Student: Which surface does this 76-residue minibinder cover on its target, a tail assembly chaperone E/41/14-like protein from Pseudomonadota?

Target: METNMDTQNAFQHTLETPIQRGDQTISSITLRKPSVQTLRGLSLGSLVQMDVDSISKLLPRISSPTLTAGEIAALDPADLLALCAGISNFFLTRAQRESLPG

Starting binder: SDKEAALNLLYLMLKILEFVPDISDKSARRMVKFAMEYAENEKNEYHKRLIRRLADVENKEELYDKIKEIIEELEQ

In silico complex, binder last:
Amino acid sequence: METNMDTQNAFQHTLETPIQRGDQTISSITLRKPSVQTLRGLSLGSLVQMDVDSISKLLPRISSPTLTAGEIAALDPADLLALCAGISNFFLTRAQRESLPG
Amino acid sequence: SDKEAALNLLYLMLKILEFVPDISDKSARRMVKFAMEYAENEKNEYHKRLIRRLADVENKEELYDKIKEIIEELEQ
């Protein structure tokens, strides 16, 4: 499992279980750092707590290729963990790291 | 803040275990593998020793129980 947690604007993760999309096989997901506009309509409190429903709503907005709800629901738990860790790192790159003990 | 980073990873693992109740033993071990690789990339011996306590768990229930034990110790 390959994950780069140290990016300013993007985070790339190689999927443990690739996603089949017809004849396509998706083996790598890139997440973009969300802007304030990307976060509209989402509860920041829920995202800070890594609520899976909130993460599932955020992922389609920031993933390349764009993940569908069904694909997110079918992710291997280890891949979901890696993506959540990457998202958490986006929130913690500055003042947020010290205010998130758990 | 190394303690807080370790807690964040453990909380993420715990939440996923609660969300996906039918996680296979294989998926649980993959989660542990990711956690160990994550700690190794940070080159933090405290994180590595902490996550190493998960290395011998064989199933979801053992993983869940061990994670809760570690989190409780760190929050004291």

Tutor: It covers a largely nonpolar helical patch formed by target P77, A78, L81, A82 and A85, with M50 and V52 alongside and acidic E16, D53 and D76 around the edge. The binder meets it with its first two helices and their connecting loop. Every structure and binding outcome here is computed, not measured.

Student: The starting design is our first baseline. Its F19, in helix 1, rests against target V52. Is F19->Y predicted to weaken binding?

Tutor: No, to strengthen it. Tyrosine keeps the V52 contact and hydrogen-bonds to target D53, so its hydroxyl probably suits this border between nonpolar and charged surface. Y19 joins the baseline.

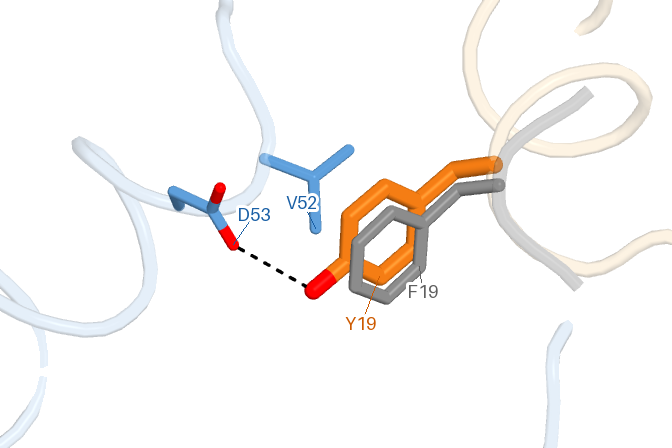
F19->Y near target V52 and D53, with the old side chain gray, the new one orange and target residues blue. Throughout, dashed lines are the polar contacts of just the one model drawn; the text goes by what most predictions agree on, which may be fewer bonds.

Student: In helix 2, F34 lies on target L81, A82 and A85, while E37 has no lasting contact. Is F34->Y with E37->K a stronger binder, a weaker one, or no change?

Tutor: No predicted change, so the baseline stays. Y34 covers the same residues, apparently gaining little from its hydroxyl. K37 makes no steady contact, though binder K33 now pairs with target E16.

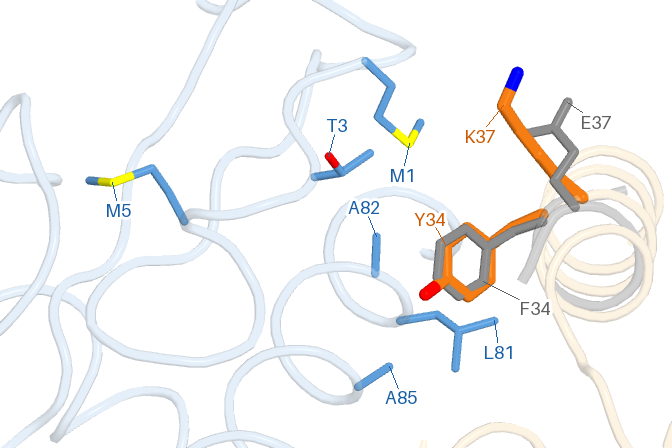
F34->Y and E37->K, with target L81, A82 and A85.

Student: Also in helix 2, R30 touches target E16 and salt-bridges to D76, and M31 sits on target P77, A78 and L81. Does R30->K with M31->L retain less affinity?

Tutor: Yes, far less is predicted, with no reliable bound arrangement. Branched leucine may fit poorly where flexible methionine lay, but this pair cannot separate the two mutations.

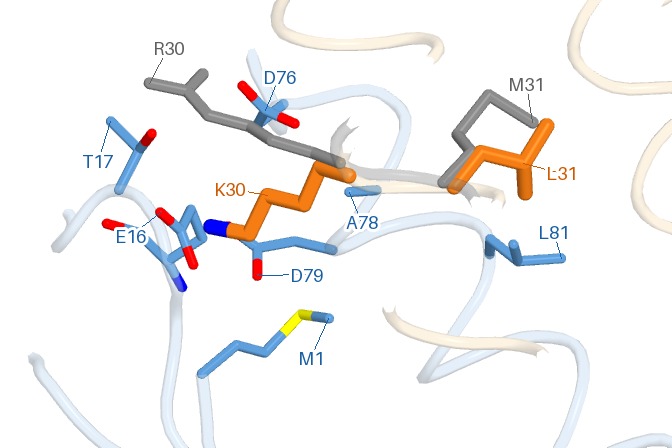
R30->K and M31->L overlaid on the baseline's pose, near target E16, D76, A78 and L81.

Student: K33, in helix 2, has no steady target contact in the baseline. Is K33->M a gain, a loss or a wash?

Tutor: A large predicted loss. M33 has no steady contact either, so contacts don't explain it. Possibly the positive charge matters near this acidic edge of the target.

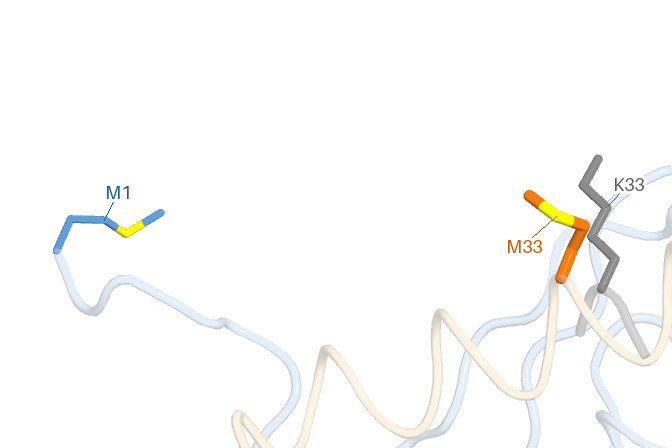
K33->M, with target M1.

Student: Take R30->Y with F34->V, replacing the bridge to target D76 and the ring on target L81, A82 and A85. True or false: this costs binding.

Tutor: True, and heavily, in the prediction. No convincing complex emerges. Tyrosine cannot supply the salt bridge and valine is smaller than the ring, but either or both could be responsible.

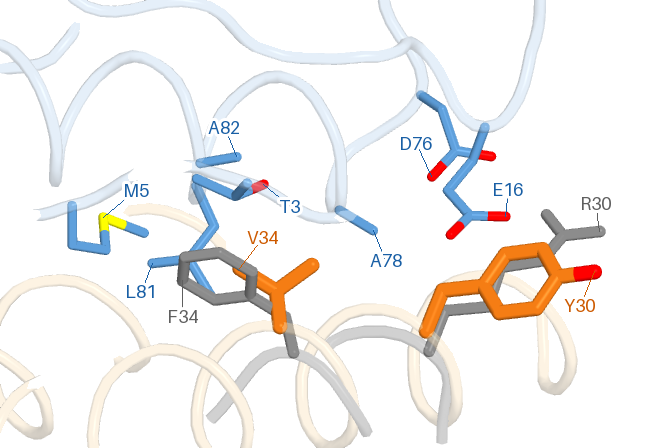
R30->Y and F34->V, with target E16, D76, A78, L81 and A82.

Student: L12, in helix 1, nestles against target M50, C84 and A85. Would you expect L12->F, together with F34->M over target L81, A82 and A85, to destabilise the complex?

Tutor: Yes, severe destabilisation is predicted, and the binder's placement becomes uncertain. Phenylalanine might crowd the leucine's space, though the change at 34 confounds that reading.

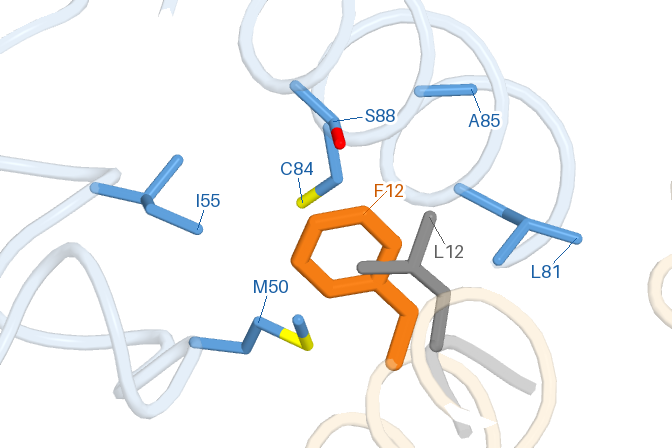
L12->F, with target M50, L81, C84 and A85.

Student: I23, in the loop, touches target P77. Does I23->L weaken binding when combined with K33->W, at that lysine lacking a steady partner?

Tutor: Yes, the modelled binding drops sharply, leaving no trustworthy pose to inspect. Removing the charge at 33 again accompanies a loss, but the reshaped loop side chain could contribute.

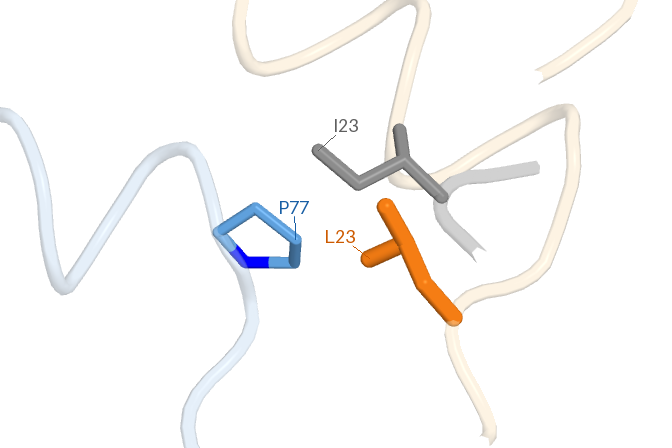
I23->L beside target P77.

Student: Now R30->K alone, where arginine touches target E16 and pairs with D76. Stronger, weaker or unchanged?

Tutor: Unchanged in the prediction, and the baseline keeps arginine. Lysine preserves both interactions, so either positive side chain seems to serve. That points to M31->L, alone or in combination, as the trouble in the earlier pair.

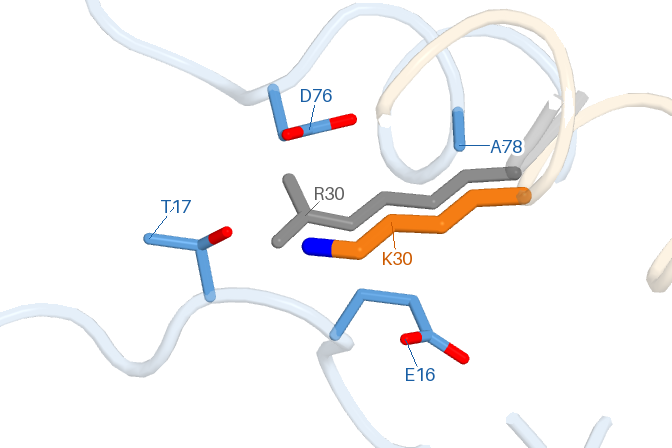
R30->K, with target E16, T17, D76 and A78.

Student: Neither E37 nor E42 in helix 2 holds a target contact. Does E37->Q with E42->K retain less affinity than the baseline?

Tutor: No, predicted affinity is about the same, and neither is kept. Q37 has no steady partner and K42 only grazes target N89, so both are probably too peripheral to matter much.

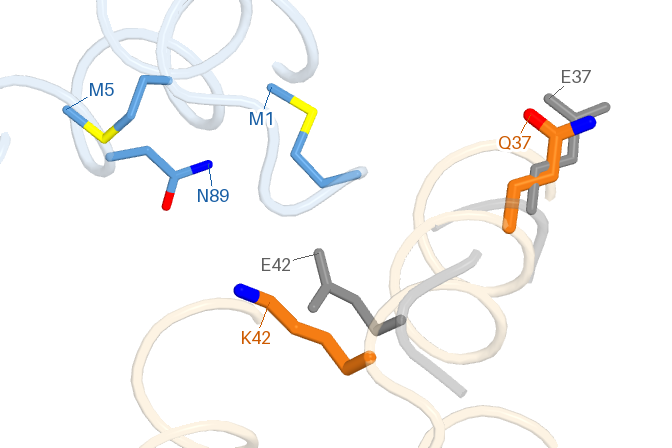
E37->Q and E42->K, with target M1, M5 and N89.

Student: F34->N replaces the ring on target L81, A82 and A85, and E37->A trims a side chain without steady contacts. Together, gain, loss or wash?

Tutor: A large predicted loss, with no dependable docking. Position 37 has tolerated other changes, so I suspect polar asparagine on a nonpolar patch, although it isn't isolated.

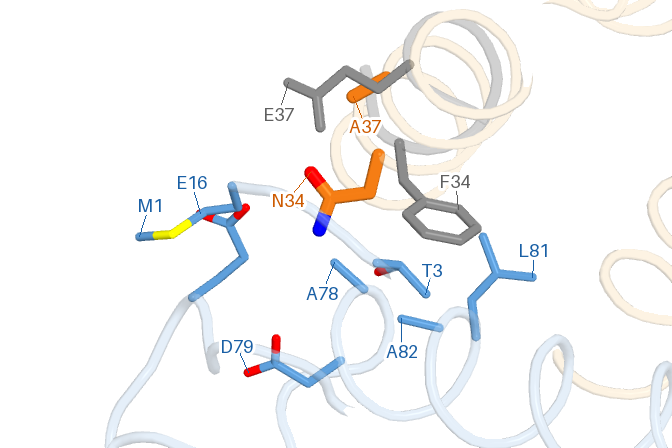
F34->N and E37->A, with target E16, A78, L81 and A82.

Student: M31 spans target P77, A78 and L81. True or false: M31->F costs binding.

Tutor: True, the predicted cost is large. F31 reaches P77 and L81 but loses A78, and binder Y19 loses its hydrogen bond to target D53. A rigid ring probably fits this spot poorly and shifts the binder.

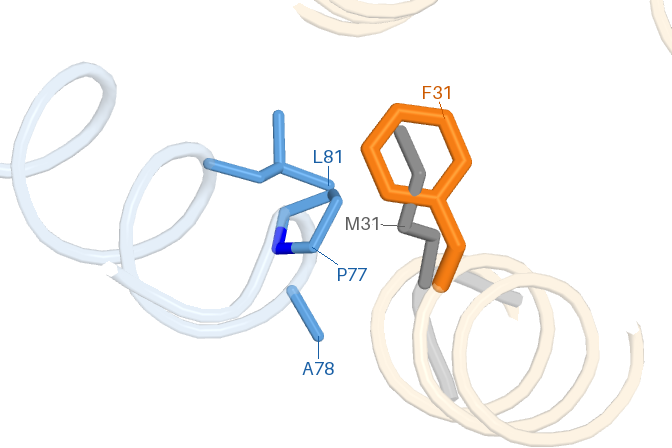
M31->F, with target P77, A78 and L81.

Student: In helix 1, L9 just brushes target L81, while M13 presses against it. Would L9->E with M13->L destabilise the complex?

Tutor: Yes, it is predicted to be far less stable. E9 still brushes L81 and L13 still touches it. Binder Y19 gains packing on target D53, but binder M31 loses L81. Charge near that leucine or altered packing at 13 could be the cause.

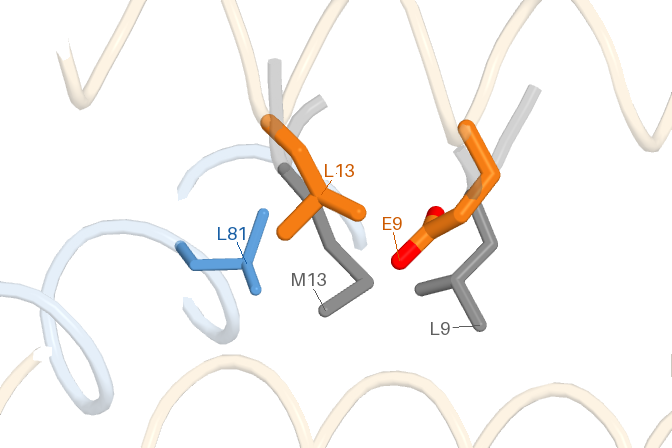
L9->E and M13->L around target L81.

Student: I16, in helix 1, contacts target P77, L80 and L81. Does I16->V weaken binding when paired with L9->F, at the fringe of target L81?

Tutor: No, predicted binding strengthens, and both enter the baseline. F9 packs against L81, while V16 keeps P77 and L81 but releases L80. Binder Y19 now leans on target D53 without the hydrogen bond. Fuller coverage of L81 may help, though neither mutation can take sole credit.

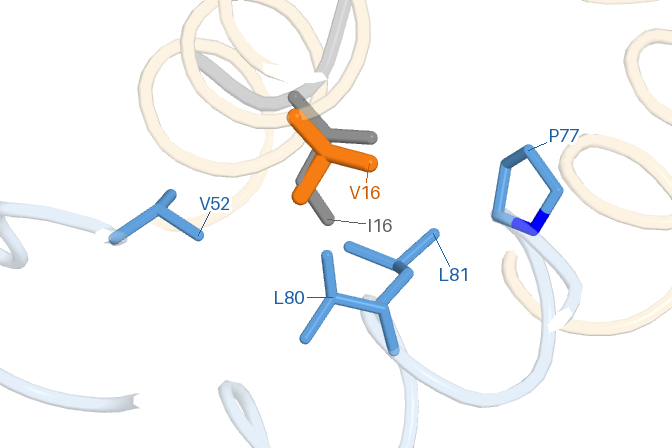
I16->V, with target V52, P77, L80 and L81.

Student: F9 now rests on target L81, and F34 on target M1, L81, A82 and A85. Which bin for F9->Y with F34->V: stronger, weaker or no change?

Tutor: A stronger predicted binder, and both are carried forward. Y9 stays on L81, while V34 touches target E16, A78 and A82. Binder K33 gains a salt bridge to E16, perhaps because valine lets helix 2 settle differently, although binder E37 also nears that like charge. The mutations share the credit, and valine at 34 is evidently tolerated here, unlike in its earlier pairing with R30->Y.

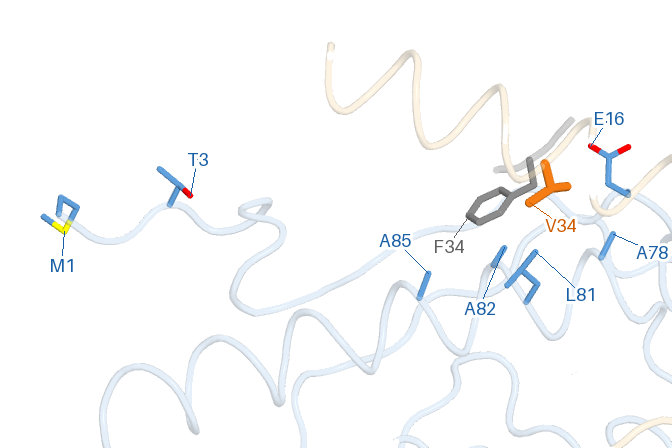
F34->V, with target E16, A78, L81, A82 and A85.

Student: Y9 covers target L81, and K15, in helix 1, hydrogen-bonds to the backbone of target Q49. Does Y9->L with K15->L retain less affinity?

Tutor: Yes, much less by prediction. L9 has no steady contact, and L15 trades the hydrogen bond for packing on target M50. Binder N8 gains a bond to target S88, but binder L12, Y19 and S27 lose interactions with target L81, D53 and D76, respectively. That suggests the whole interface shifts.

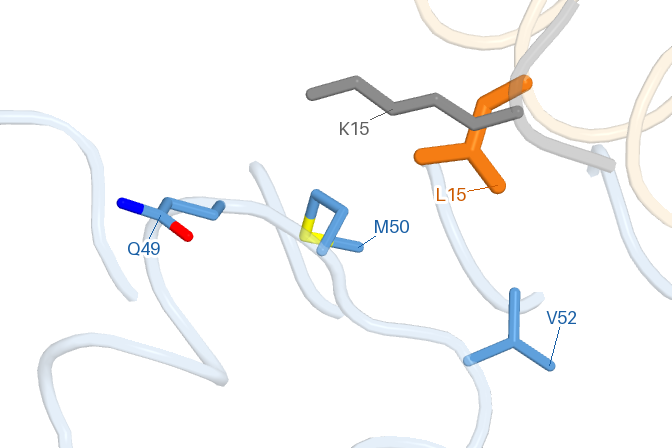
K15->L, with target Q49, M50 and V52.

Student: Y9->E alone replaces that ring on target L81. Gain, loss or wash?

Tutor: A predicted loss. E9 only skims target L81 and A85, and a new contact between binder L12 and target M50 doesn't make up for it. A carboxylate is probably a poor cover for this greasy surface.

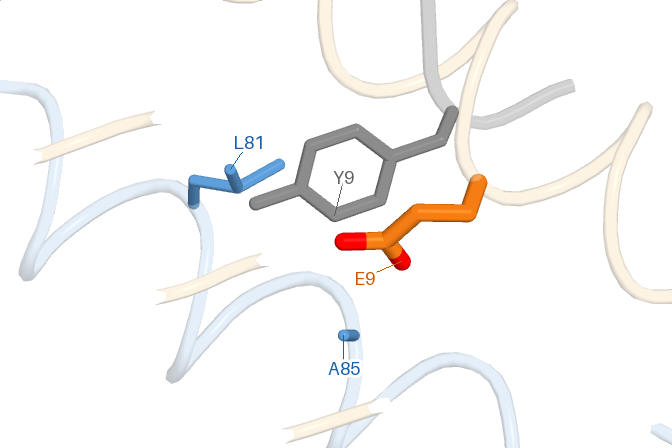
Y9->E, with target L81 and A85.

Student: N8, in helix 1, has no lasting target partner. True or false: N8->T costs binding.

Tutor: False, predicted binding is about the same. T8 finds no partner either, so the swap presumably has little to disturb. The baseline keeps N8.

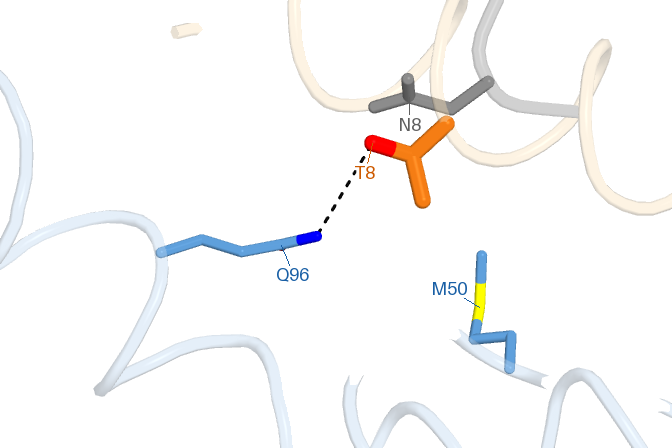
N8->T, with target M50 and Q96.

Student: K15 bonds to the target's Q49 backbone, and Y38, in helix 2, lies on target A85. Would K15->V with Y38->V destabilise the complex?

Tutor: Yes, greatly, according to the prediction. V15 and binder L12 pick up target M50, but V38 loses its contact and binder Y19 stops packing on target D53. Valine cannot replace lysine's hydrogen bond and is probably too short at 38, so either could matter.

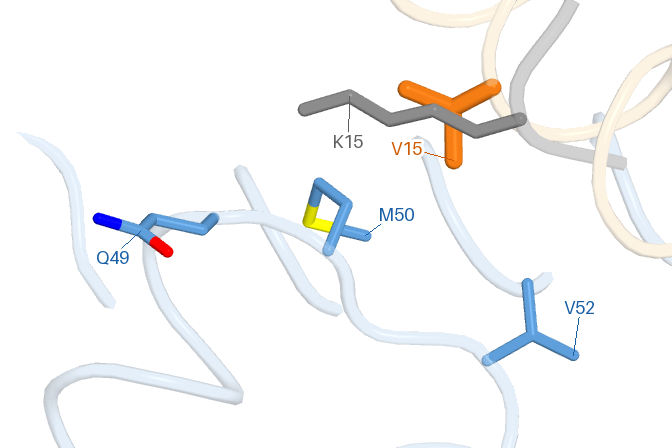
K15->V, with target Q49, M50 and V52.

Student: V20, in the loop, touches target P77, and K33 salt-bridges to target E16. Does V20->I with K33->I weaken binding?

Tutor: Yes, predicted binding falls. I20 adds target L80 and binder Y38 hydrogen-bonds to target N89, but I33 has no steady contact. The lost salt bridge may outweigh those additions, consistent with the other replacements of K33.

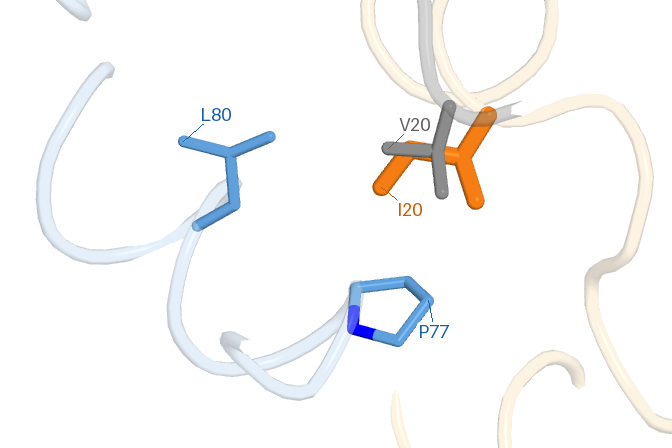
V20->I, with target P77 and L80.

Student: Which design comes out best overall?

Tutor: The baseline carrying L9->Y, I16->V, F19->Y and F34->V. It is predicted to bind far better than the start, with a confidently modelled interface.

Final binder: SDKEAALNYLYLMLKVLEYVPDISDKSARRMVKVAMEYAENEKNEYHKRLIRRLADVENKEELYDKIKEIIEELEQ

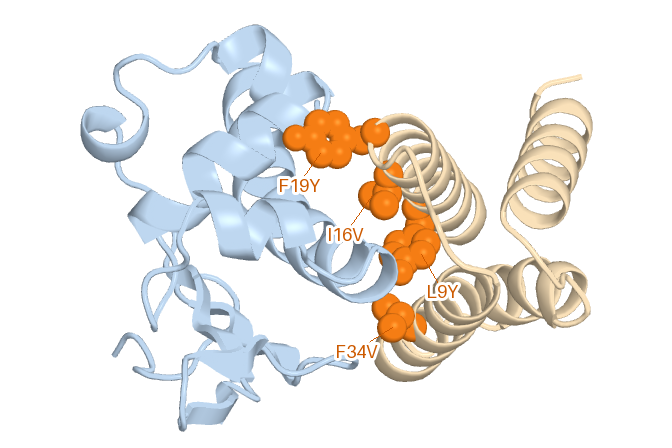
The final complex, with the target pale blue, the binder pale orange and side chains that differ from the start as orange spheres.

Student: So what does this target want from a binder?

Tutor: The predictions favor nonpolar cover for target P77 and L81. Binder Y9, L12, M13, V16 and M31 surround L81, while V20 and I23 help enclose P77. An aromatic ring at 9 and a compact valine at 16 feature in the best design, and flexible methionine is preferred at 31. Position 34 works with valine or an aromatic ring, depending on the accompanying residues, and Y38 covers target A85.

At the edges, they favor polar partners: tyrosine at 19 beside target V52 and D53, lysine at 15 for the target's Q49 backbone, arginine or lysine at 30 for target D76, and lysine at 33 near target E16. Binder S27 also bonds to D76, while positions 8, 37 and 42 appear more forgiving.

Avoid glutamate at 9, phenylalanine at 31 and nonpolar replacements for K33. Be wary, too, of leucine at 31, asparagine at 34 and losing K15 or the charge at 30, though those predicted losses all come from paired mutations.